# Reviewing a nanobody against an Anaerococcus Se/S carrier-like protein

The starting design is a 119-residue nanobody that sets all three CDR loops against strands and loops of its target, a putative Se/S carrier protein-like domain-containing protein from Anaerococcus.

Target: MEYIIYTFKSSNLAYLALSKVESENIRARLVPLLPEIDAGCGLCLRYEKKFDEKVKEIFSKNKLDFEEKYLLIYKENKRKPEVKAYDLS

Starting design: EVQLVESGGGLVQPGGSLRLSCAASGFAFYLRAMSWVRQAPGKGLEWVATINALGNRIDYVDSVKGRFTISRDNAKKSLYLQMNSLRAEDTAVYYCARTGQFTGRIDYRGQGTLVTVSS

Folding the sequences together gives this model.
């Protein structure tokens, strides 16, 4: 199972991004930063990778600001996801 | 433990060039945004440039745009700053820094490397 994560400089930016993505009927959630990335206490936008092309359009159209973008890969028999910095432009 | 070790500083004439390097260890370098900051004699820290983890989103302070280029090599765990068209006001100790998540502030920096731009 593959997810995309965006990080943000503030919770307000995370909530704004969620609002814009949900307004386009895309399932997304705000989640804490995974310990695999860092020990920070911020909220991240998470959604299934299959929606990434549409979410990228939403970010561009709304000029949404973000810090980093990651791909999370959950494989069977793994305790932790594989994490990558992610960009498919 | 997190370690950042800068090198490449020195004395250069105005209009000259230098390339700074930073060797990183003790963390997942390829997942973290990195920055260069500098401190001129008798002044506070000034942010210079930031590069995201992937290397495709870059930002500079206005005073160095067009003259400085930040880059990274994730396989070598290295951060670079190419400094061209150097001016006397670029004289400073330059620090390699890891950018903290969610705040945009620096959470670690190295010992620094001195750049002196003088005739």
């Amino acid at each position: 199972m593959e997810y995309i994560i965006y990080t943000f400089k503030s919770s307000n930016l995370a909530y704004l991004a969620l609002s814009k993505v949900e307004s386009e009927n895309i399932r997304a959630r705000l989640v804490p930063l995974l310990p695999e990335i860092d020990a920070g206490c911020g909220l991240c936008l998470r959604y299934e990778k299959k929606f990434d092309e549409k979410v990228k359009e939403i970010f561009s159209k709304n000029k949404l600001d973000f810090e980093e973008k990651y791909l999370l890969i959950y494989k069977e028999n793994k305790r932790k996801p594989e994490v990558k910095a992610y960009d498919l432009s | 433990e997190v370690q950042l070790v800068e090198s490449g500083g020195g004395l250069v004439q105005p209009g000259g060039s230098l390339r700074l390097s930073c060797a990183a260890s003790g963390f997942a370098f390829y997942l973290r945004a990195m920055s260069w900051v500098r401190q001129a004699p008798g002044k506070g820290l000034e942010w210079v440039a930031t590069i995201n983890a992937l290397g495709n989103r870059i930002d500079y302070v206005d005073s160095v745009k067009g003259r400085f280029t930040i880059s990274r090599d994730n396989a070598k765990k290295s951060l670079y700053l190419q400094m061209n068209s150097l001016r006397a006001e670029d004289t400073a100790v330059y620090y390699c820094a890891r950018t903290g998540q969610f705040t945009g502030r620096i959470d670690y920096r190295g010992q620094g490397t001195l750049v002196t731009v003088s005739s």

All structures and effects on binding are computed predictions, not measurements. Numbering is sequential along each chain, with no antibody scheme.

In CDR1, Leu31 rests on target Tyr70, Val83 and Lys84, and Arg32 forms a salt bridge with target Asp38. In CDR2, Leu54 covers target Ala85 and Asp87, while Arg57 reaches target Phe66 and Glu67. In CDR3, Phe102 lies against target Leu33, Gly42 and Cys44. Each step mutates the incumbent, the best design so far.

## Step 1: N52H/N56T/Q101V

In CDR2, Asn52 grazes target Glu68 and Asn56 grazes target Asp87. In CDR3, Gln101 contacts target Leu33 and Asp38 and hydrogen-bonds to Tyr70. Put simply, these mutations are predicted to make the binder stick more tightly, and it becomes the incumbent.

Thr56 hydrogen-bonds to target Asp87 and Val101 makes a backbone hydrogen bond to target Thr7, while His52 stays marginal. The new bonds may outweigh contacts lost at binder Ala53 and Arg57, though no mutation is isolated.

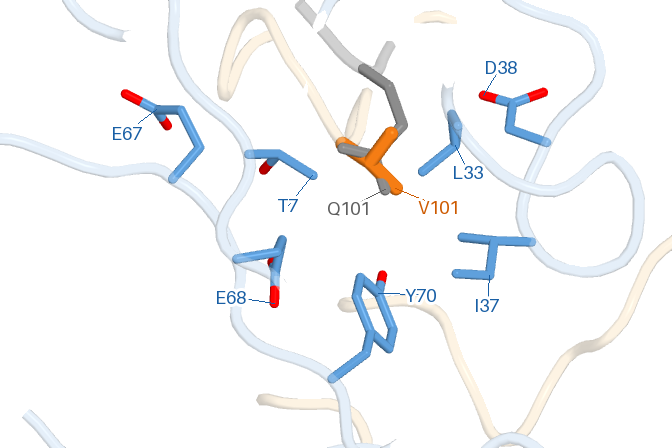
Q101V, old side chain gray and new orange, with target Thr7, Leu33, Asp38 and Tyr70 in blue. Dashes in these pictures mark polar contacts in a single prediction; the text counts only contacts that most of the models share.

## Step 2: L54A/G100R/F102Y

Leu54 covers target Ala85 through Asp87, Gly100 in CDR3 has no stable partner, and Phe102 nestles among target Thr7, Leu33, Gly40 through Gly42 and Cys44. The substitutions reduce predicted affinity and are dropped.

The pose shifts: Arg100 pairs with target Glu67, Tyr102 moves to target Phe66, Glu68 and Lys69, and Ala54 loses contact. Vacating Phe102's site plausibly costs more than the salt bridge returns.

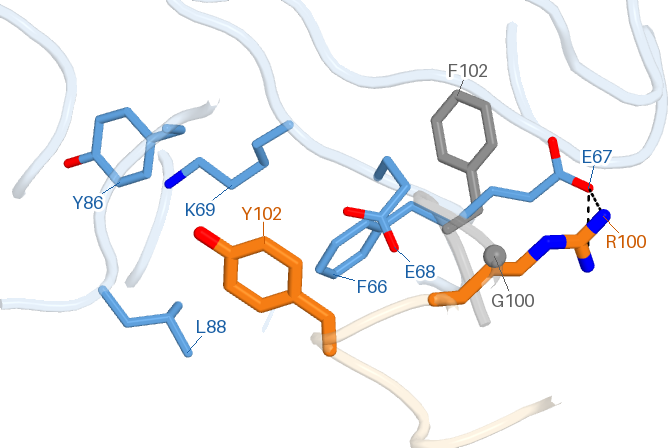
F102Y and G100R near target Phe66, Glu67 and Glu68, with the old binder laid onto the new pose.

## Step 3: L54F/T56V

Leu54 lies along target Ala85 through Asp87, and Thr56 hydrogen-bonds to that aspartate. The pair is predicted to render the binder far less potent at binding, so the incumbent stays.

Phe54 keeps the same partners, Val56 cannot make the hydrogen bond, and binder Leu31 leaves target Ala85. These modest changes do not clearly explain so large a loss.

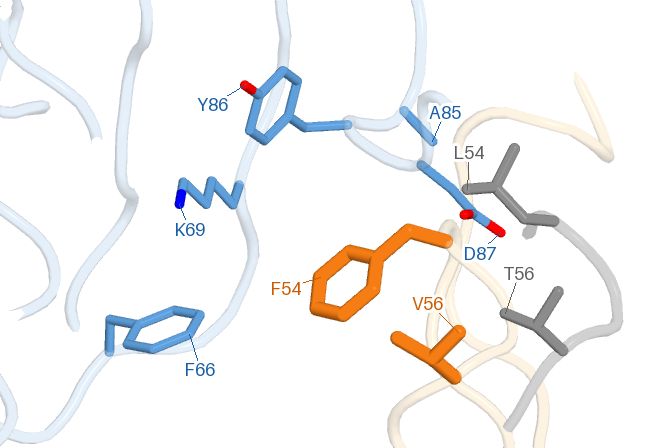
L54F and T56V beside target Ala85, Tyr86 and Asp87.

## Step 4: L31K/R32D/R57F

Leu31 occupies a largely nonpolar patch of target Ile37, Tyr70 and Val83 through Ala85. Arg32 and Arg57 pair with target Asp38 and Asp87, respectively. Engineered into the incumbent, the mutations greatly loosen modelled binding and are discarded.

No reliable pose emerges, so new contacts are unknown. Putting charge into the patch while removing two salt bridges is a likely cause.

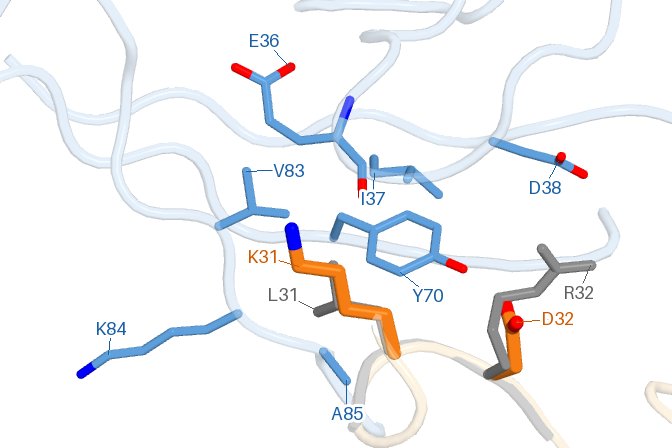
L31K and R32D overlaid on the earlier pose, near target Ile37, Asp38 and Tyr70.

## Step 5: L31M/R57N

Leu31 sits against target Tyr70 and Val83, and Arg57 offsets the charge of target Asp87. The variant is expected to bind far less avidly than the incumbent, which stands.

Its placement is uncertain. Methionine remains hydrophobic, so its different shape, the missing arginine charge, or both may be responsible.

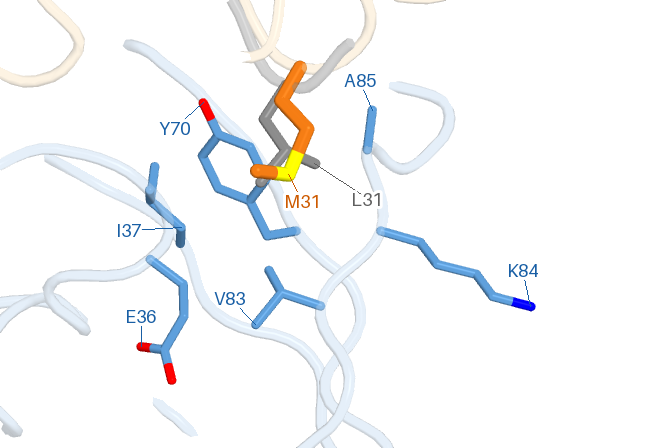
L31M among target Ile37, Tyr70 and Val83.

## Step 6: Y30M/V101N/T103Q

Tyr30 in CDR1 brushes target Val83 and Ala85, Val101 bonds through its backbone to target Thr7, and Thr103 in CDR3 skims target Lys9 and Glu67. In short, the binder is predicted to stick far less tightly, and the mutations are dropped.

The complex is too uncertain to interpret. Polar asparagine may suit the partly nonpolar surroundings of position 101 poorly.

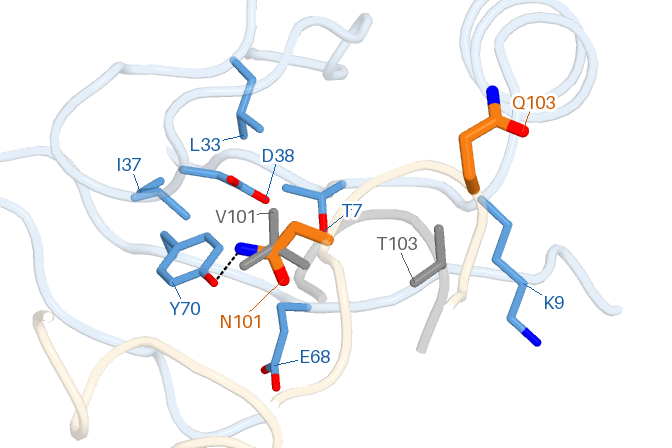
V101N and T103Q near target Thr7, Lys9 and Leu33.

## Step 7: H52V/L54I

His52 lightly touches target Glu68 and Asp87, while Leu54 covers target Ala85 through Asp87. The substitutions sharply reduce computed affinity and are not kept.

Val52 finds no lasting partner, and Ile54 loses target Tyr86. Aliphatic valine may fit these acidic neighbours less well than histidine, but the contacts explain little.

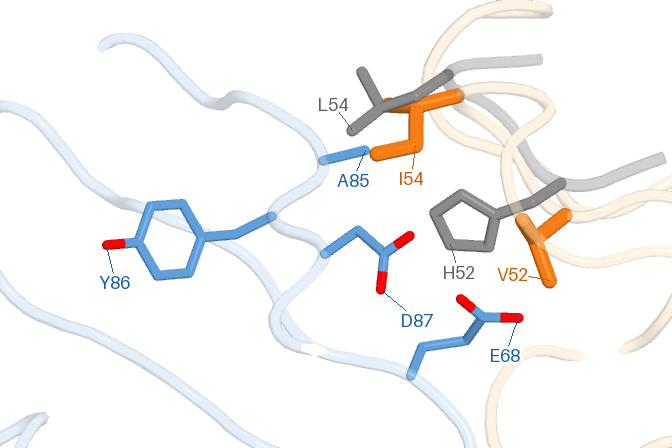
L54I and H52V with target Glu68, Ala85, Tyr86 and Asp87.

## Step 8: L31K/R32K/A33V

Within CDR1, Leu31 fills the nonpolar patch, Arg32 holds target Asp38 and the Ile37 backbone, and Ala33 grazes target Glu68. The changes are expected to leave the binder far less potent at binding, and the incumbent remains.

No dependable pose results. Lys32 retains its predecessor's charge, so burying Lys31 is a plausible, though unisolated, cause.

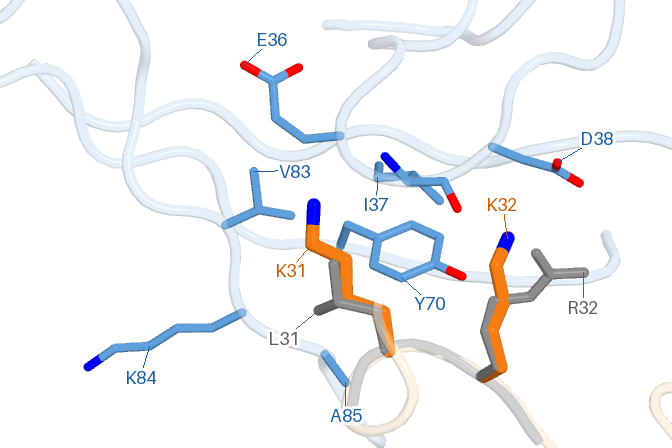
L31K and R32K overlaid on the earlier pose, beside target Asp38, Tyr70 and Val83.

## Step 9: L54D/V101Q/T103N

Leu54 contacts target Ala85 through Asp87, Val101 bonds to target Thr7, and Thr103 is peripheral. Built into the incumbent, these mutations severely loosen predicted binding and are set aside.

The binder cannot be placed reliably. Repulsion between Asp54 and target Asp87 is a reasonable suspect, since Gln101 is accommodated in the starting design.

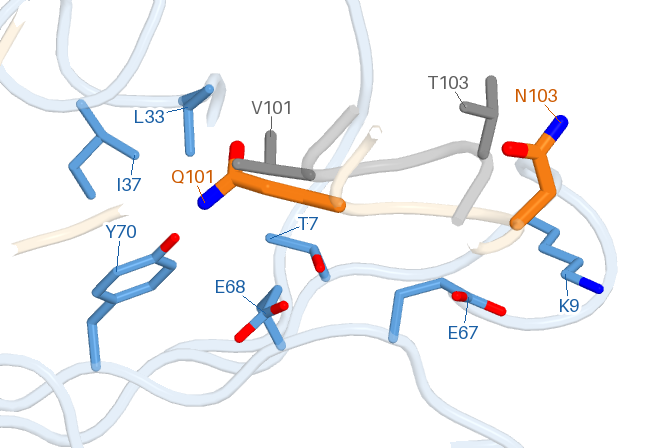
V101Q and T103N overlaid on the earlier pose, near target Thr7, Lys9 and Glu67.

## Step 10: L31I/T103Y

Leu31 rests on target Ile37, Tyr70 and Val83, and Thr103 just reaches target Lys9 and Glu67. By prediction, this binder should bind far less avidly, so the incumbent holds.

Its contacts are unresolved. The patch may distinguish leucine from its beta-branched isomer, or tyrosine may be too bulky at 103.

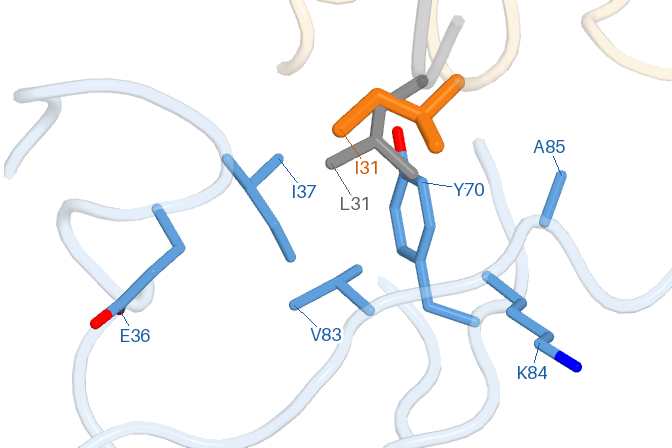
L31I with target Ile37, Tyr70 and Val83.

## Step 11: H52L/F102L

His52 borders target Glu68 and Asp87, and Phe102 fills the site around target Leu33 and Cys44. Put simply, the modelled binder sticks far less tightly, and neither mutation is kept.

There is no trustworthy pose. Leucine may be unable to replace either the broad ring at 102 or the polar group at 52.

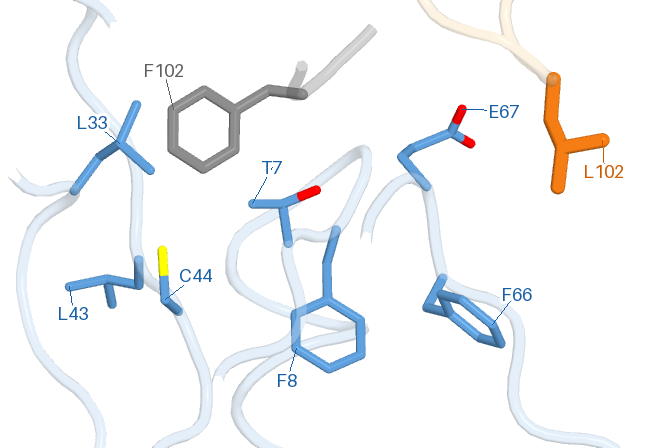
F102L overlaid on the earlier pose, among target Thr7, Leu33 and Cys44.

## Step 12: L31K/R57E

Leu31 lies in the nonpolar patch, and Arg57 pairs with target Asp87. The substitutions greatly reduce predicted affinity and are discarded.

The binding geometry is uncertain. In the incumbent's pose, Glu57 would face a like charge and Lys31 would probably pay to shed water.

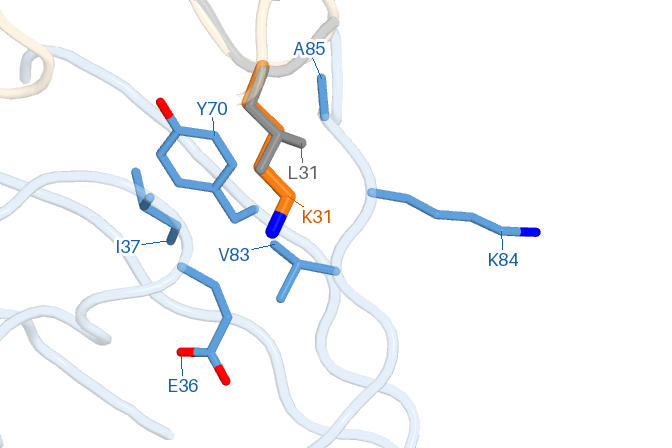
L31K overlaid on the earlier pose, near target Ile37, Tyr70 and Val83.

## Step 13: L31V/T103E

Leu31 spans target Ile37, Tyr70 and Val83, while Thr103 brushes target Lys9 and Glu67. The pair is computed to render the binder far less potent at binding, leaving the incumbent in place.

No clear pose forms. Valine may be too short for the patch, and Glu103 may repel target Glu67.

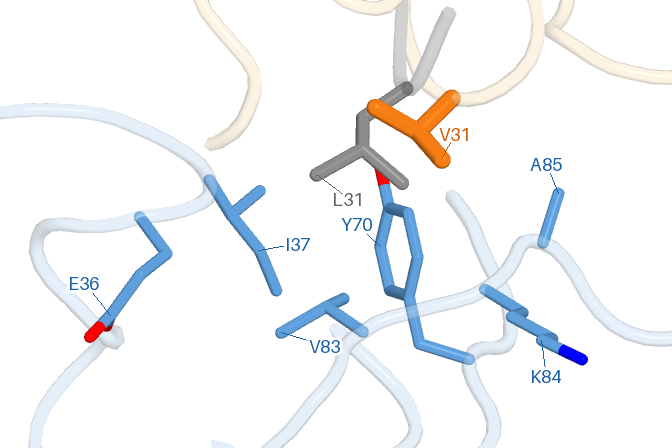
L31V beside target Ile37, Tyr70 and Val83.

## Step 14: H52I/R57H/V101H

His52 grazes target Glu68, Arg57 pairs with target Asp87, and Val101 bonds to target Thr7. Introduced into the incumbent, the mutations greatly loosen modelled binding and are dropped.

New contacts cannot be assigned. Mostly neutral histidine probably replaces arginine poorly, and position 52 loses its polarity too.

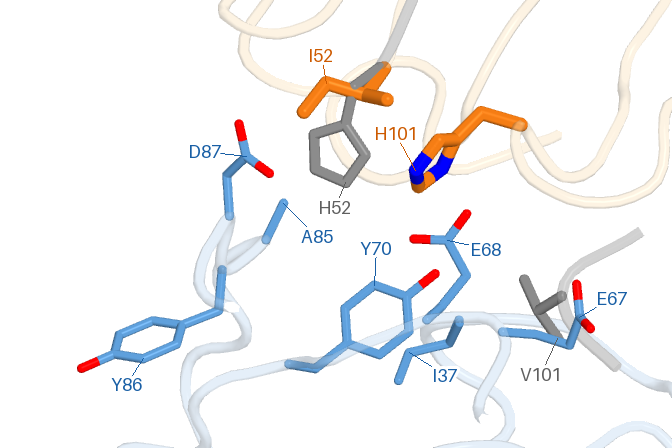
V101H and H52I overlaid on the earlier pose, near target Glu68, Tyr70 and Asp87.

## Step 15: T56I/V101L

Thr56 hydrogen-bonds to target Asp87, and Val101 has its backbone bond to target Thr7. This binder is expected to bind more avidly than the incumbent and replaces it.

Those bonds give way to packing, Ile56 against target Leu88 and Leu101 against target Glu68. Binder Ala33 and Ala53 gain backbone hydrogen bonds to target Glu68, and His52 bonds to the backbone of target Glu67. The larger hydrophobic side chains may together seat the loops better.

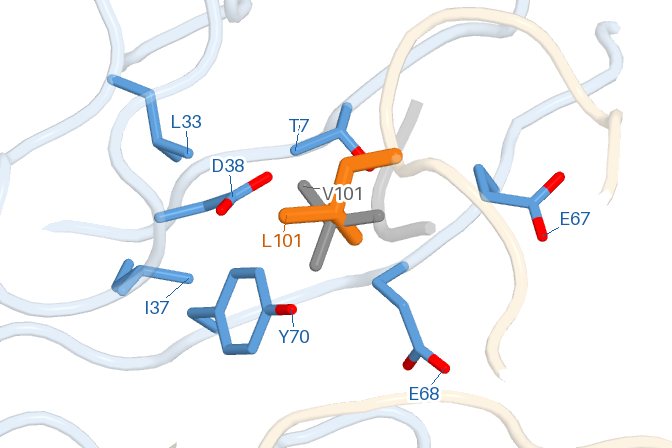
V101L among target Thr7, Leu33, Glu67 and Glu68.

## Step 16: L101V/F102Y

Leu101 leans on target Glu68, and Phe102 contacts target Thr7, Leu33, Cys41, Gly42 and Cys44. The substitutions lower predicted affinity and are not carried forward.

Val101 meets target Thr7, Leu33 and Ile37. Tyr102 gains a backbone bond with target Lys9 but keeps only Cys41 and Gly42 as packing partners, and binder Ala33 loses its bond to target Glu68. The added hydroxyl may displace the ring, although shortening 101 could also contribute.

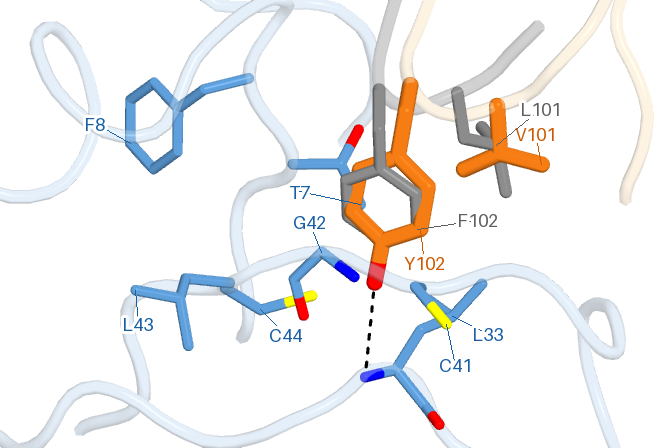
F102Y and L101V with target Thr7, Leu33, Cys41 and Gly42.

## Step 17: L54A/T99V

Leu54 now covers target Ala85 through Leu88, and Thr99 in CDR3 skims target Glu67. The pair is predicted to render the binder more potent at binding, and both mutations are kept.

Ala54 touches only target Ala85, which binder Leu31 releases, and Val99 stays marginal. The contacts do not explain the gain.

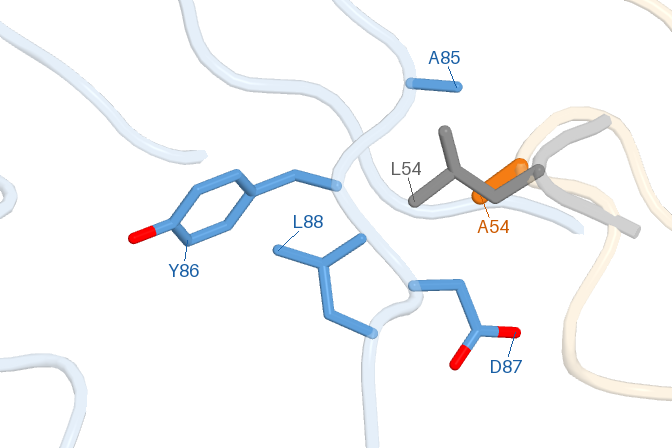
L54A beside target Ala85, Tyr86, Asp87 and Leu88.

## The resulting design: N52H/L54A/N56I/T99V/Q101L

The best design combines steps 1, 15 and 17. It has a confidently modelled interface and is predicted to bind far better than the start.

Final design: EVQLVESGGGLVQPGGSLRLSCAASGFAFYLRAMSWVRQAPGKGLEWVATIHAAGIRIDYVDSVKGRFTISRDNAKKSLYLQMNSLRAEDTAVYYCARVGLFTGRIDYRGQGTLVTVSS

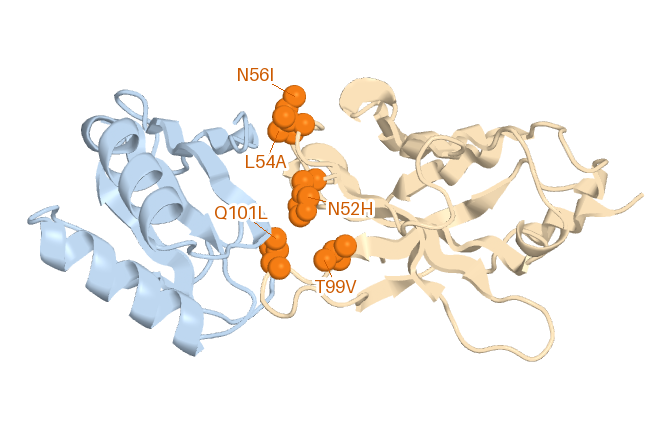
The whole final complex, target pale blue and binder pale orange, with side chains that differ from the start as orange spheres.

## What this target wants

The predictions favor two hydrophobic anchors: Leu31 on target Ile37, Tyr70 and Val83, and Phe102 among target Thr7, Leu33, Cys41, Gly42 and Cys44. Around them, Arg32 and Arg57 complement target Asp38 and Asp87, while His52 and the backbones of Ala33 and Ala53 hydrogen-bond to target Glu68. Sizeable aliphatic side chains suit binder positions 56 and 101, and alanine suffices at 54 alongside Val99.

The predictions disfavor variants that replace either anchor, even conservatively, or that remove the arginines, put aliphatic residues at 52, change Thr103, or bring acidic side chains near the target's carboxylates. Every step changes several residues, so each single-position preference remains an inference.